# Substitutions in a nanobody against ribosomal protein L7Ae

The target is ribosomal protein L7Ae from Lactobacillus iners.

Target sequence: MINRLNNKALNMLGLAQKAGKMVGGYDATNIAILNKKAILVFIASDISNNTREKVLFACQKNNINVCRQFSTAELSHIMGKNRKILAVTDSGFAKAIMKKINEGE

Starting nanobody, numbered sequentially along the chain: EVQLVESGGGLVQAGGSLRLFCAASGFTVSKYDMAWLRQAPGKRREWVALIENDGRTSYAKSVKDRFTISRDNAKNTVSLQMNSLKPEDTAIYFCAKLRRVWGIPNASWGQGTQVTVSS

A model of the two together, with the target as the first chain:
């Protein structure tokens, strides 16, 4: 089921956070994008249009994958703080998470 | 089977306008995020405009305020209105159905339609 597969992706994102393989927040994520450290970027589904466009453009220019399906509440729960933007910085975690997200389609 | 067919390209003078169309079959466009991308000679395919399944739109900085993405759910089409065209807009334009994780290798797209902007 779609919700079950999304829960698996969020659980894996939580594991990446515990492993220190994530950055959170607009500034840290932008730095990770520009330095080619970001592998998979999450943009909250309820973020403002202006911020969303800036991050999408940066990811496109740097060939970084973007997931836009999770809310601020869902991302914040994983990070333990209010976060609308975050990035996975480990290719193994990023690959596994992308696989779980795409399986839910 | 998913199919996307782009049309509406052509030769236009700088400052002019074109409207591109994307006819989709095998899926319902309103249920997916849809995009227009372009590829200029010798360059990488790049994002131009995005329409999300909830109707929100986003644009690359270079085309914002000049291009408008829209969809017609009754005709199952996506279109791109391109105004104030510049020679740097010359490219093959592709319509794409996006997956939940957006990235060029993970998109389905058509053969494209050529847009040439002369000065």
């Amino acid at each position: 089921m779609i919700n079950r597969l999304n829960n698996k992706a969020l659980n894996m994102l939580g594991l990446a956070q515990k492993a220190g393989k994530m950055v959170g927040g607009y500034d840290a994520t932008n730095i990770a994008i520009l330095n080619k450290k970001a592998i998979l970027v999450f943009i909250a589904s309820d973020i403002s249009n202006n911020t969303r466009e800036k991050v999408l453009f940066a990811c496109q220019k740097n060939n970084i994958n973007v997931c836009r399906q999770f809310s601020t509440a869902e991302l914040s729960h994983i990070m333990g703080k209010n976060r609308k933007i975050l990035a996975v910085t480990d290719s193994g975690f990023a690959k596994a998470i992308m696989k779980k997200i795409n399986e839910g389609e | 089977e998913v199919q996307l067919v782009e049309s509406g390209g052509g030769l236009v003078q700088a400052g002019g306008s074109l409207r591109l169309f994307c006819a989709a079959s095998g899926f319902t466009v309103s249920k997916y995020d849809m995009a227009w991308l372009r590829q200029a000679p010798g360059k990488r395919r790049e994002w131009v405009a995005l329409i999300e399944n909830d109707g929100r739109t986003s644009y690359a900085k270079s085309v914002k305020d000049r291009f408008t993405i829209s969809r017609d759910n009754a005709k199952n089409t996506v279109s791109l209105q391109m105004n104030s065209l510049k020679p740097e807009d010359t490219a093959i334009y592709f319509c794409a159905k996006l997956r939940r994780v957006w990235g060029i290798p993970n998109a389905s797209w058509g053969q494209g339609t050529q847009v040439t902007v002369s000065s």

All structures and outcomes here are computed predictions, so real binding may differ.

## 1. P105N

Predicted binding improves with P105N, and this mutant replaces the starting design as the reference. Neither residue at this CDR3 position holds a steady target contact, and binder R99 stops packing against target E105. The contacts don't explain the gain, though removing proline may relax the loop.

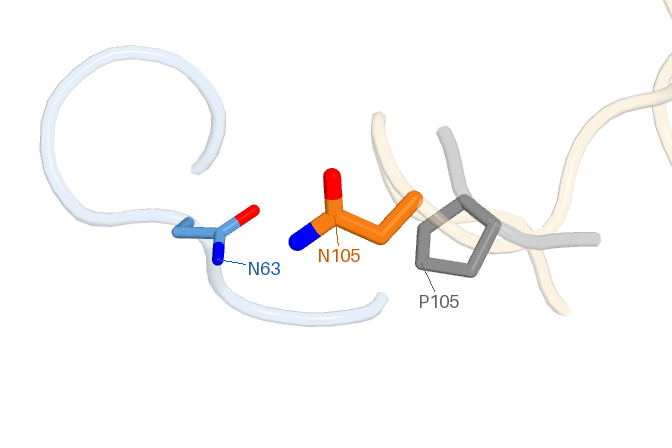
P105N near target N63, with the old side chain gray, the new one orange and the target blue. The close-ups each come from a single predicted structure, whose polar contacts are dashed; some don't hold up in repeat predictions, and the text doesn't count them.

## 2. R100P

Once R100P is in the sequence, expected affinity is about unchanged, so the reference stays. In CDR3, arginine lies against target Q69, I101, G104 and E105, with hydrogen bonds to the last two. Proline keeps only the E105 packing, suggesting that the rest contributes little net benefit.

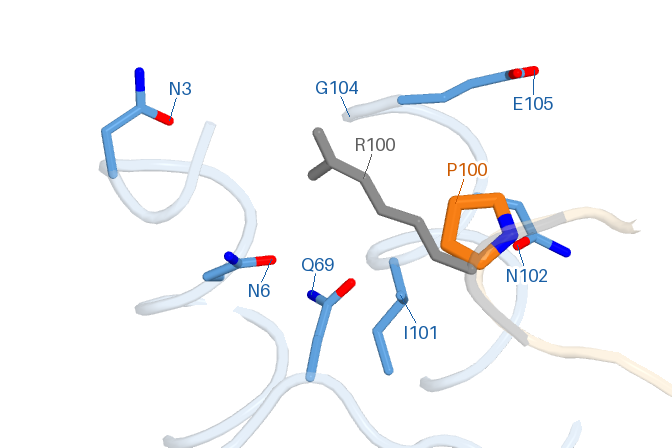
R100P with target Q69, I101, G104 and E105.

## 3. V101Y

Here the modeled substitution is V101Y, which appears to impair binding. This CDR3 valine nestles against target C67, M98, I101 and N102. Tyrosine keeps those partners and adds target N65, but binder R99 loses its N102 contact. The ring may be too bulky for this largely nonpolar patch.

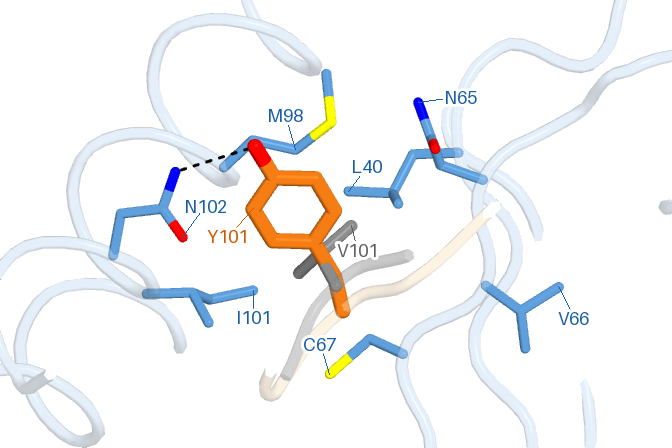
V101Y among target N65, C67, M98, I101 and N102.

## 4. R56Y

Binding is predicted to suffer under R56Y. The CDR2 arginine hydrogen-bonds to the backbone of target S45, despite sitting near positively charged target R52. Tyrosine instead contacts target N49 and R52 and hydrogen-bonds to E53. Binder T57, S58 and Y59 all lose hydrogen bonds, which probably outweighs any relief of charge repulsion.

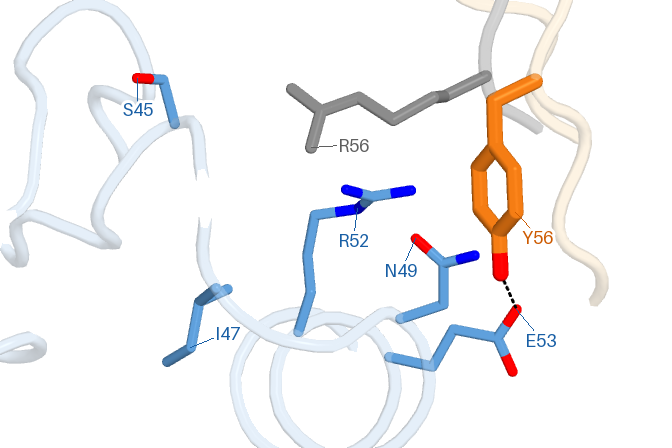
R56Y with target S45, N49, R52 and E53.

## 5. R99H

With R99H in place, computed affinity is lower. The CDR3 arginine rests on target N102, which histidine only grazes. Binder R100 and V101 also lose backbone hydrogen bonds to the target, so R99 may help position the loop.

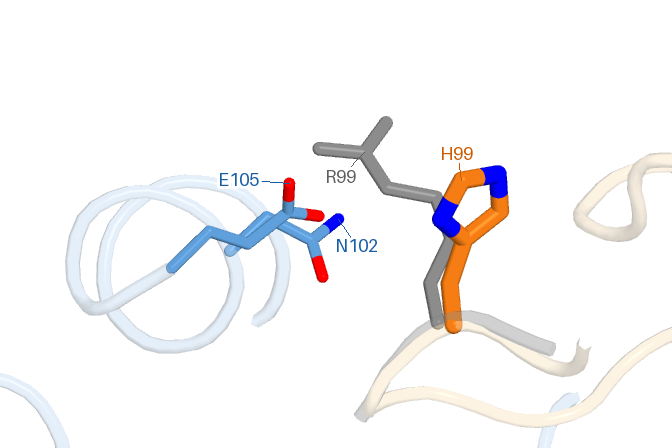
R99H beside target N102 and E105.

## 6. W102I

Modeling W102I appears to leave binding much the same. Isoleucine keeps this CDR3 position's backbone hydrogen bond to target V66, a strand residue, while its packing shifts from target L56 to R68. Contacts elsewhere are both gained and lost, and the reference keeps tryptophan.

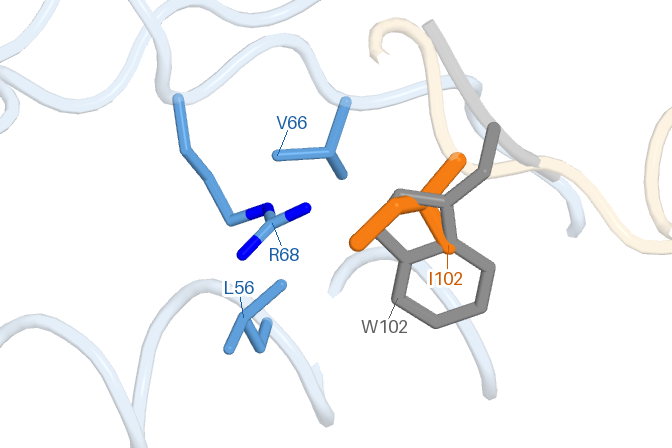
W102I with target L56, V66 and R68.

## 7. W102L

Predicted binding is preserved under W102L, leaving the reference as it is. Leucine retains tryptophan's contact with target L56 and adds R68. As with isoleucine, the backbone pairing with target V66 survives, which may be why a smaller side chain is tolerated.

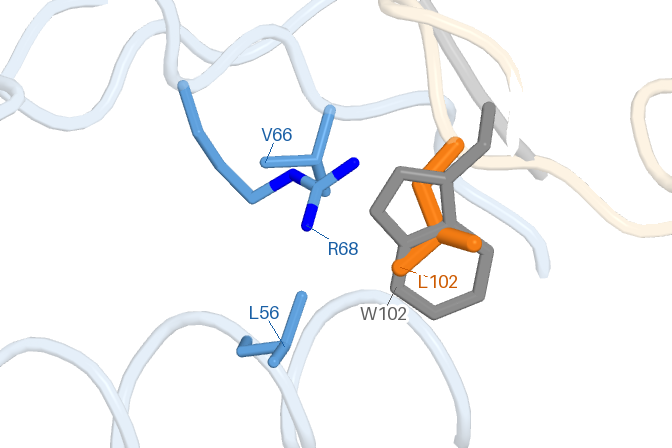
W102L alongside target L56, V66 and R68.

## 8. R99L

Once R99L is introduced, affinity is expected to fall. Leucine touches target N102 as arginine does, and binder R100 even gains a salt bridge to target E105. These contacts don't account for the loss.

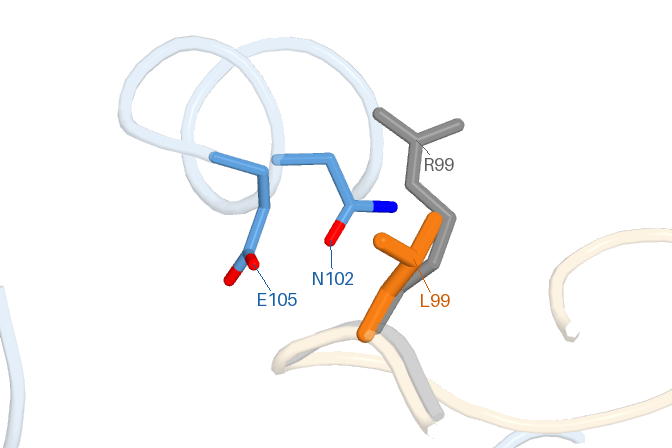
R99L near target N102 and E105.

## 9. G103N

The model now takes G103N, which appears to enhance binding and joins P105N in the reference. Glycine hardly reaches target N65, whereas asparagine's amide hydrogen-bonds to it, a plausible source of the gain. Nearby in CDR3, I104 picks up packing on target Q60, while W102 loses its contact with target L56.

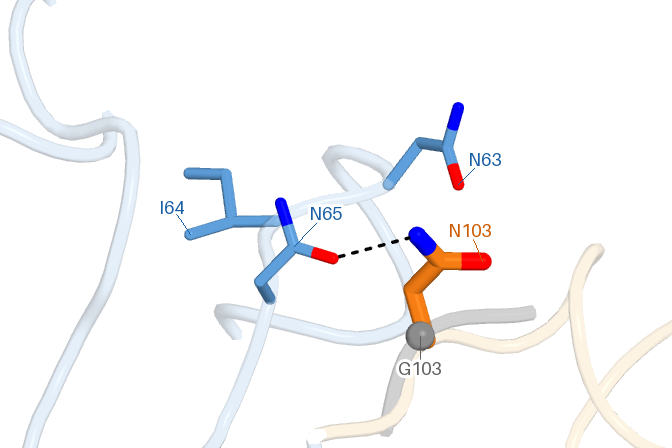
G103N with target N63, I64 and N65.

## 10. Y59F

Under Y59F, modeled binding holds steady, and the reference stands. This CDR2 residue hydrogen-bonds to target E53 through its backbone, so the bond survives removal of the hydroxyl. A hydrogen bond that binder N105 makes to target N63 in the current reference disappears without evident cost.

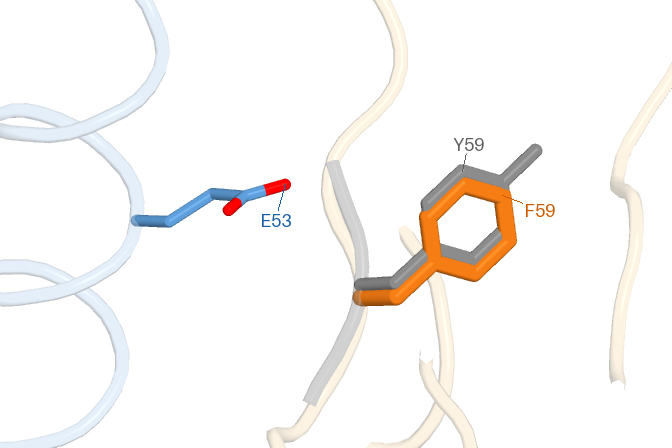
Y59F beside target E53.

## 11. R99I

With R99I in the sequence, predicted affinity drops. Packing against target N102 persists, so the contacts offer no explanation. Since histidine, leucine and isoleucine all fall short, arginine's length or positive charge may matter here.

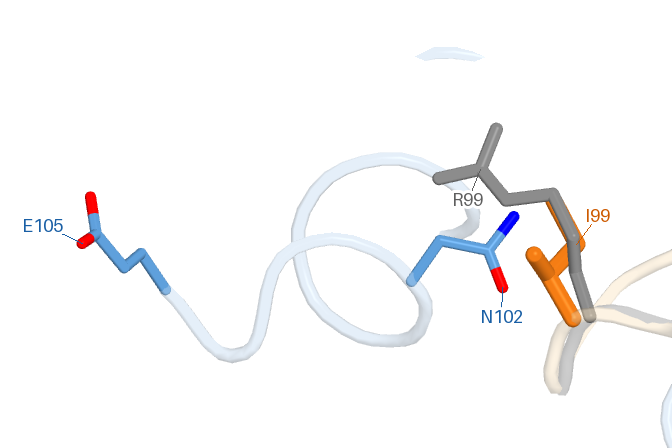
R99I with target N102 and E105.

## 12. N103V

N103V, as modeled, appears to impair binding severely. Valine lies against target N63, I64 and N65 but cannot replace asparagine's hydrogen bond to N65. Among other shifts, binder E52 loses packing on target R68, and binder V101 on target N102. This spot seems to reward a polar partner, and a beta-branched residue may also strain a loop position that accepts glycine and asparagine.

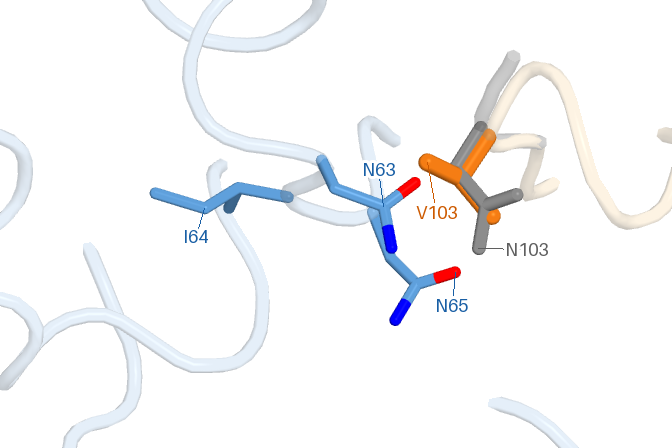
N103V against target N63, I64 and N65.

## 13. V101L

Binding is predicted to be maintained with V101L, so valine stays. Leucine still covers target C67, M98 and I101, though it gives up the packing and backbone hydrogen bond with target N102. Covering the nonpolar patch with an aliphatic side chain looks like the main requirement.

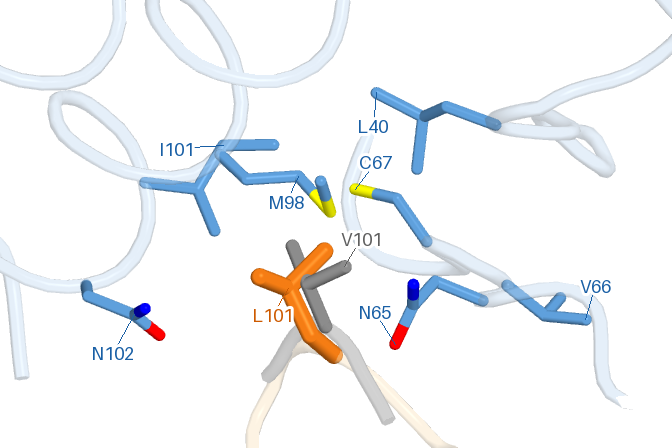
V101L among target C67, M98, I101 and N102.

## 14. I104N

After I104N, expected affinity is about the same, and the substitution isn't kept. Asparagine preserves this CDR3 position's packing on target Q60 and adds hydrogen bonds to the Q60 backbone and target N63. Binder N105 loses its own bond to N63, so the changes may cancel out.

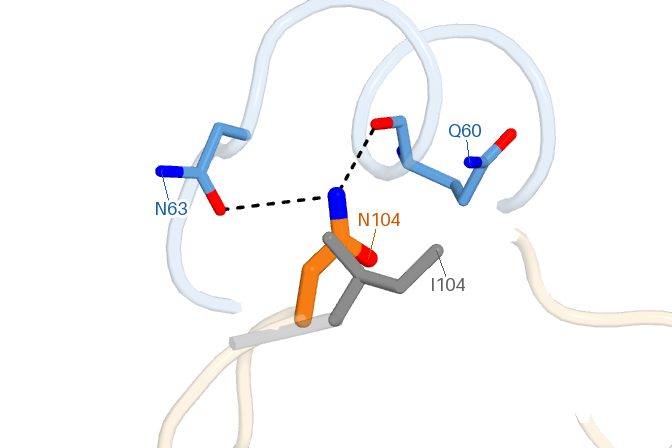
I104N with target Q60 and N63.

## 15. R100L

This mutant carries R100L, which appears to leave modeled binding unaffected. Leucine retains packing on target Q69, I101 and E105, loses G104, and adds a hydrogen bond from its backbone to target N102. Arginine remains in the reference, but as with proline, its charge seems dispensable.

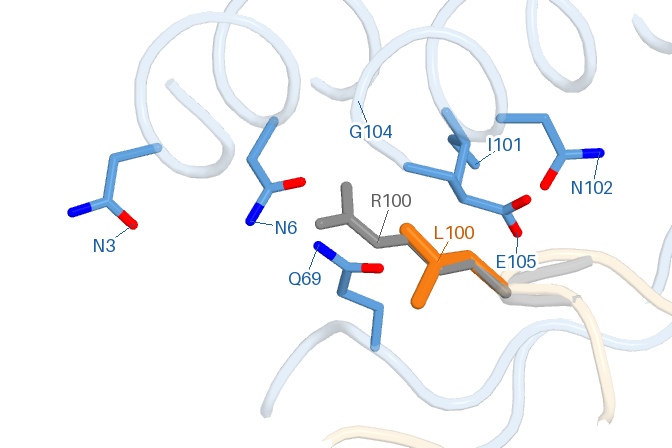
R100L with target Q69, I101, N102, G104 and E105.

## 16. V101G

Predicted binding is greatly weakened under V101G. Valine's packing on target C67, M98, I101 and N102 gives way to glancing contact with V66, C67 and I101. Binder R100 also loses its hold on target I101 and G104. Removing the side chain probably leaves the patch unfilled and loosens the loop.

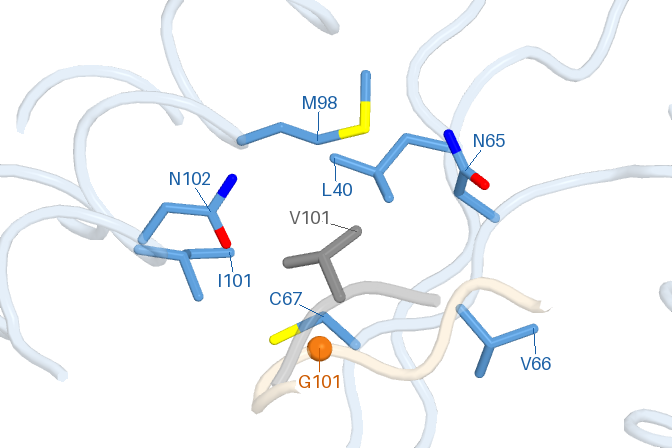
V101G among target V66, C67, M98, I101 and N102.

## 17. W102Y

Once W102Y is added, computed affinity is higher, and this mutant becomes the reference. By this stage tryptophan offers only its backbone hydrogen bond to target V66. Tyrosine keeps that bond and packs against target L56 and V66. The smaller ring seems to fit better, even though binder W47 loses contact with target L56, and binder I104 with target Q60.

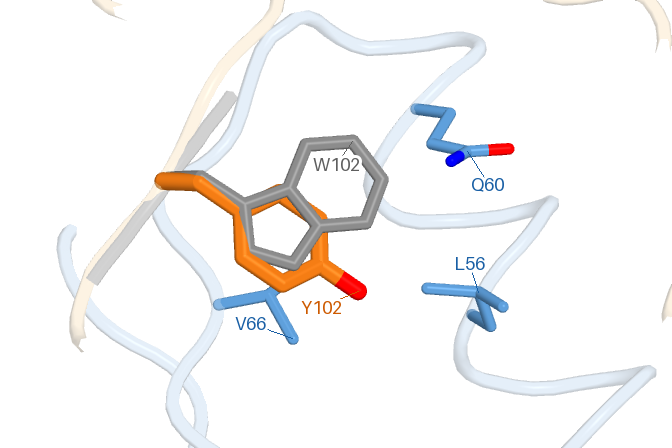
W102Y with target L56, Q60 and V66.

## 18. V101Y

Modeled on the updated reference, V101Y again appears to impair binding. Tyrosine loses valine's contact with target C67 and its backbone hydrogen bond to target N102, although binder R99 gains a bond to N102. A loss in both backgrounds suggests that the ring itself fits poorly.

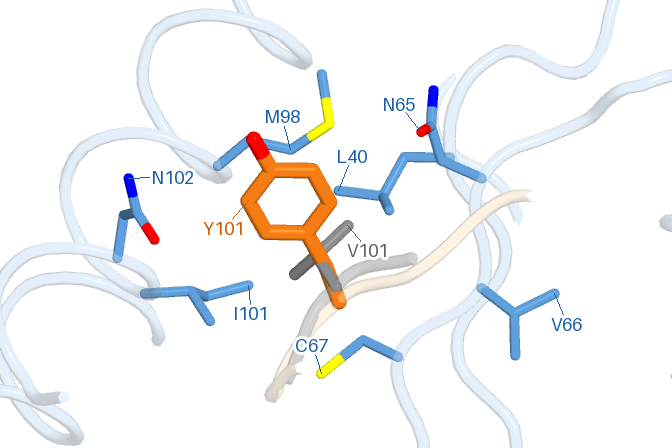
V101Y alongside target C67, M98, I101 and N102.

## 19. L50F

Binding under L50F is expected to be preserved, and the reference keeps leucine. Phenylalanine extends this CDR2 position's contact from target L56 to neighboring F57 on the same helix, but the extra hydrophobic contact brings no clear benefit.

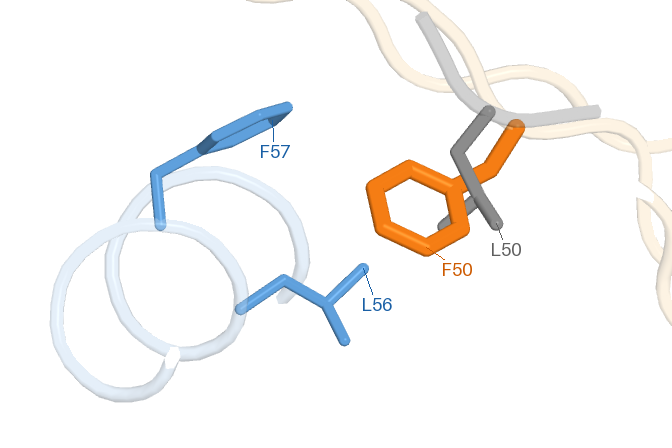
L50F against target L56 and F57.

## What this target wants from a binder

The best design carries W102Y/G103N/P105N and is predicted to bind far better than the starting nanobody, with a confidently modeled interface.

Final sequence: EVQLVESGGGLVQAGGSLRLFCAASGFTVSKYDMAWLRQAPGKRREWVALIENDGRTSYAKSVKDRFTISRDNAKNTVSLQMNSLKPEDTAIYFCAKLRRVYNINNASWGQGTQVTVSS

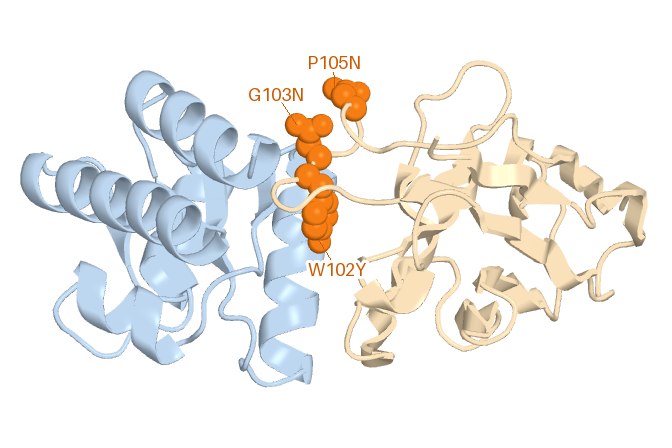
The final complex, with the target pale blue, the binder pale orange and the W102Y/G103N/P105N side chains as orange spheres.

The predictions favor a CDR3 fitted along the target's N65–C67 strand. Binder position 101 does best with valine or leucine against target C67, M98 and I101. Position 102 pairs with the backbone of target V66 and favors tyrosine, which also reaches target L56. Asparagine is preferred at 103, where it hydrogen-bonds to target N65, and over proline at 105. Arginine beats every alternative tried at 99, while 100 and 104 tolerate the substitutions tested.

Outside CDR3, the predictions favor keeping binder R56 and the hydrogen bonds from binder positions 57–59 to target R52 and E53. The modeled interface also pairs binder D33 with target R68, binder E52 with target R52 and R68, and binder K64 with target E53, while binder W47 and A60 cover target F57. No mutant tests those salt bridges or that framework packing directly.

The predictions argue most strongly against glycine at binder position 101 and valine at 103. They also disfavor tyrosine at 56 or 101, and histidine, leucine or isoleucine at 99.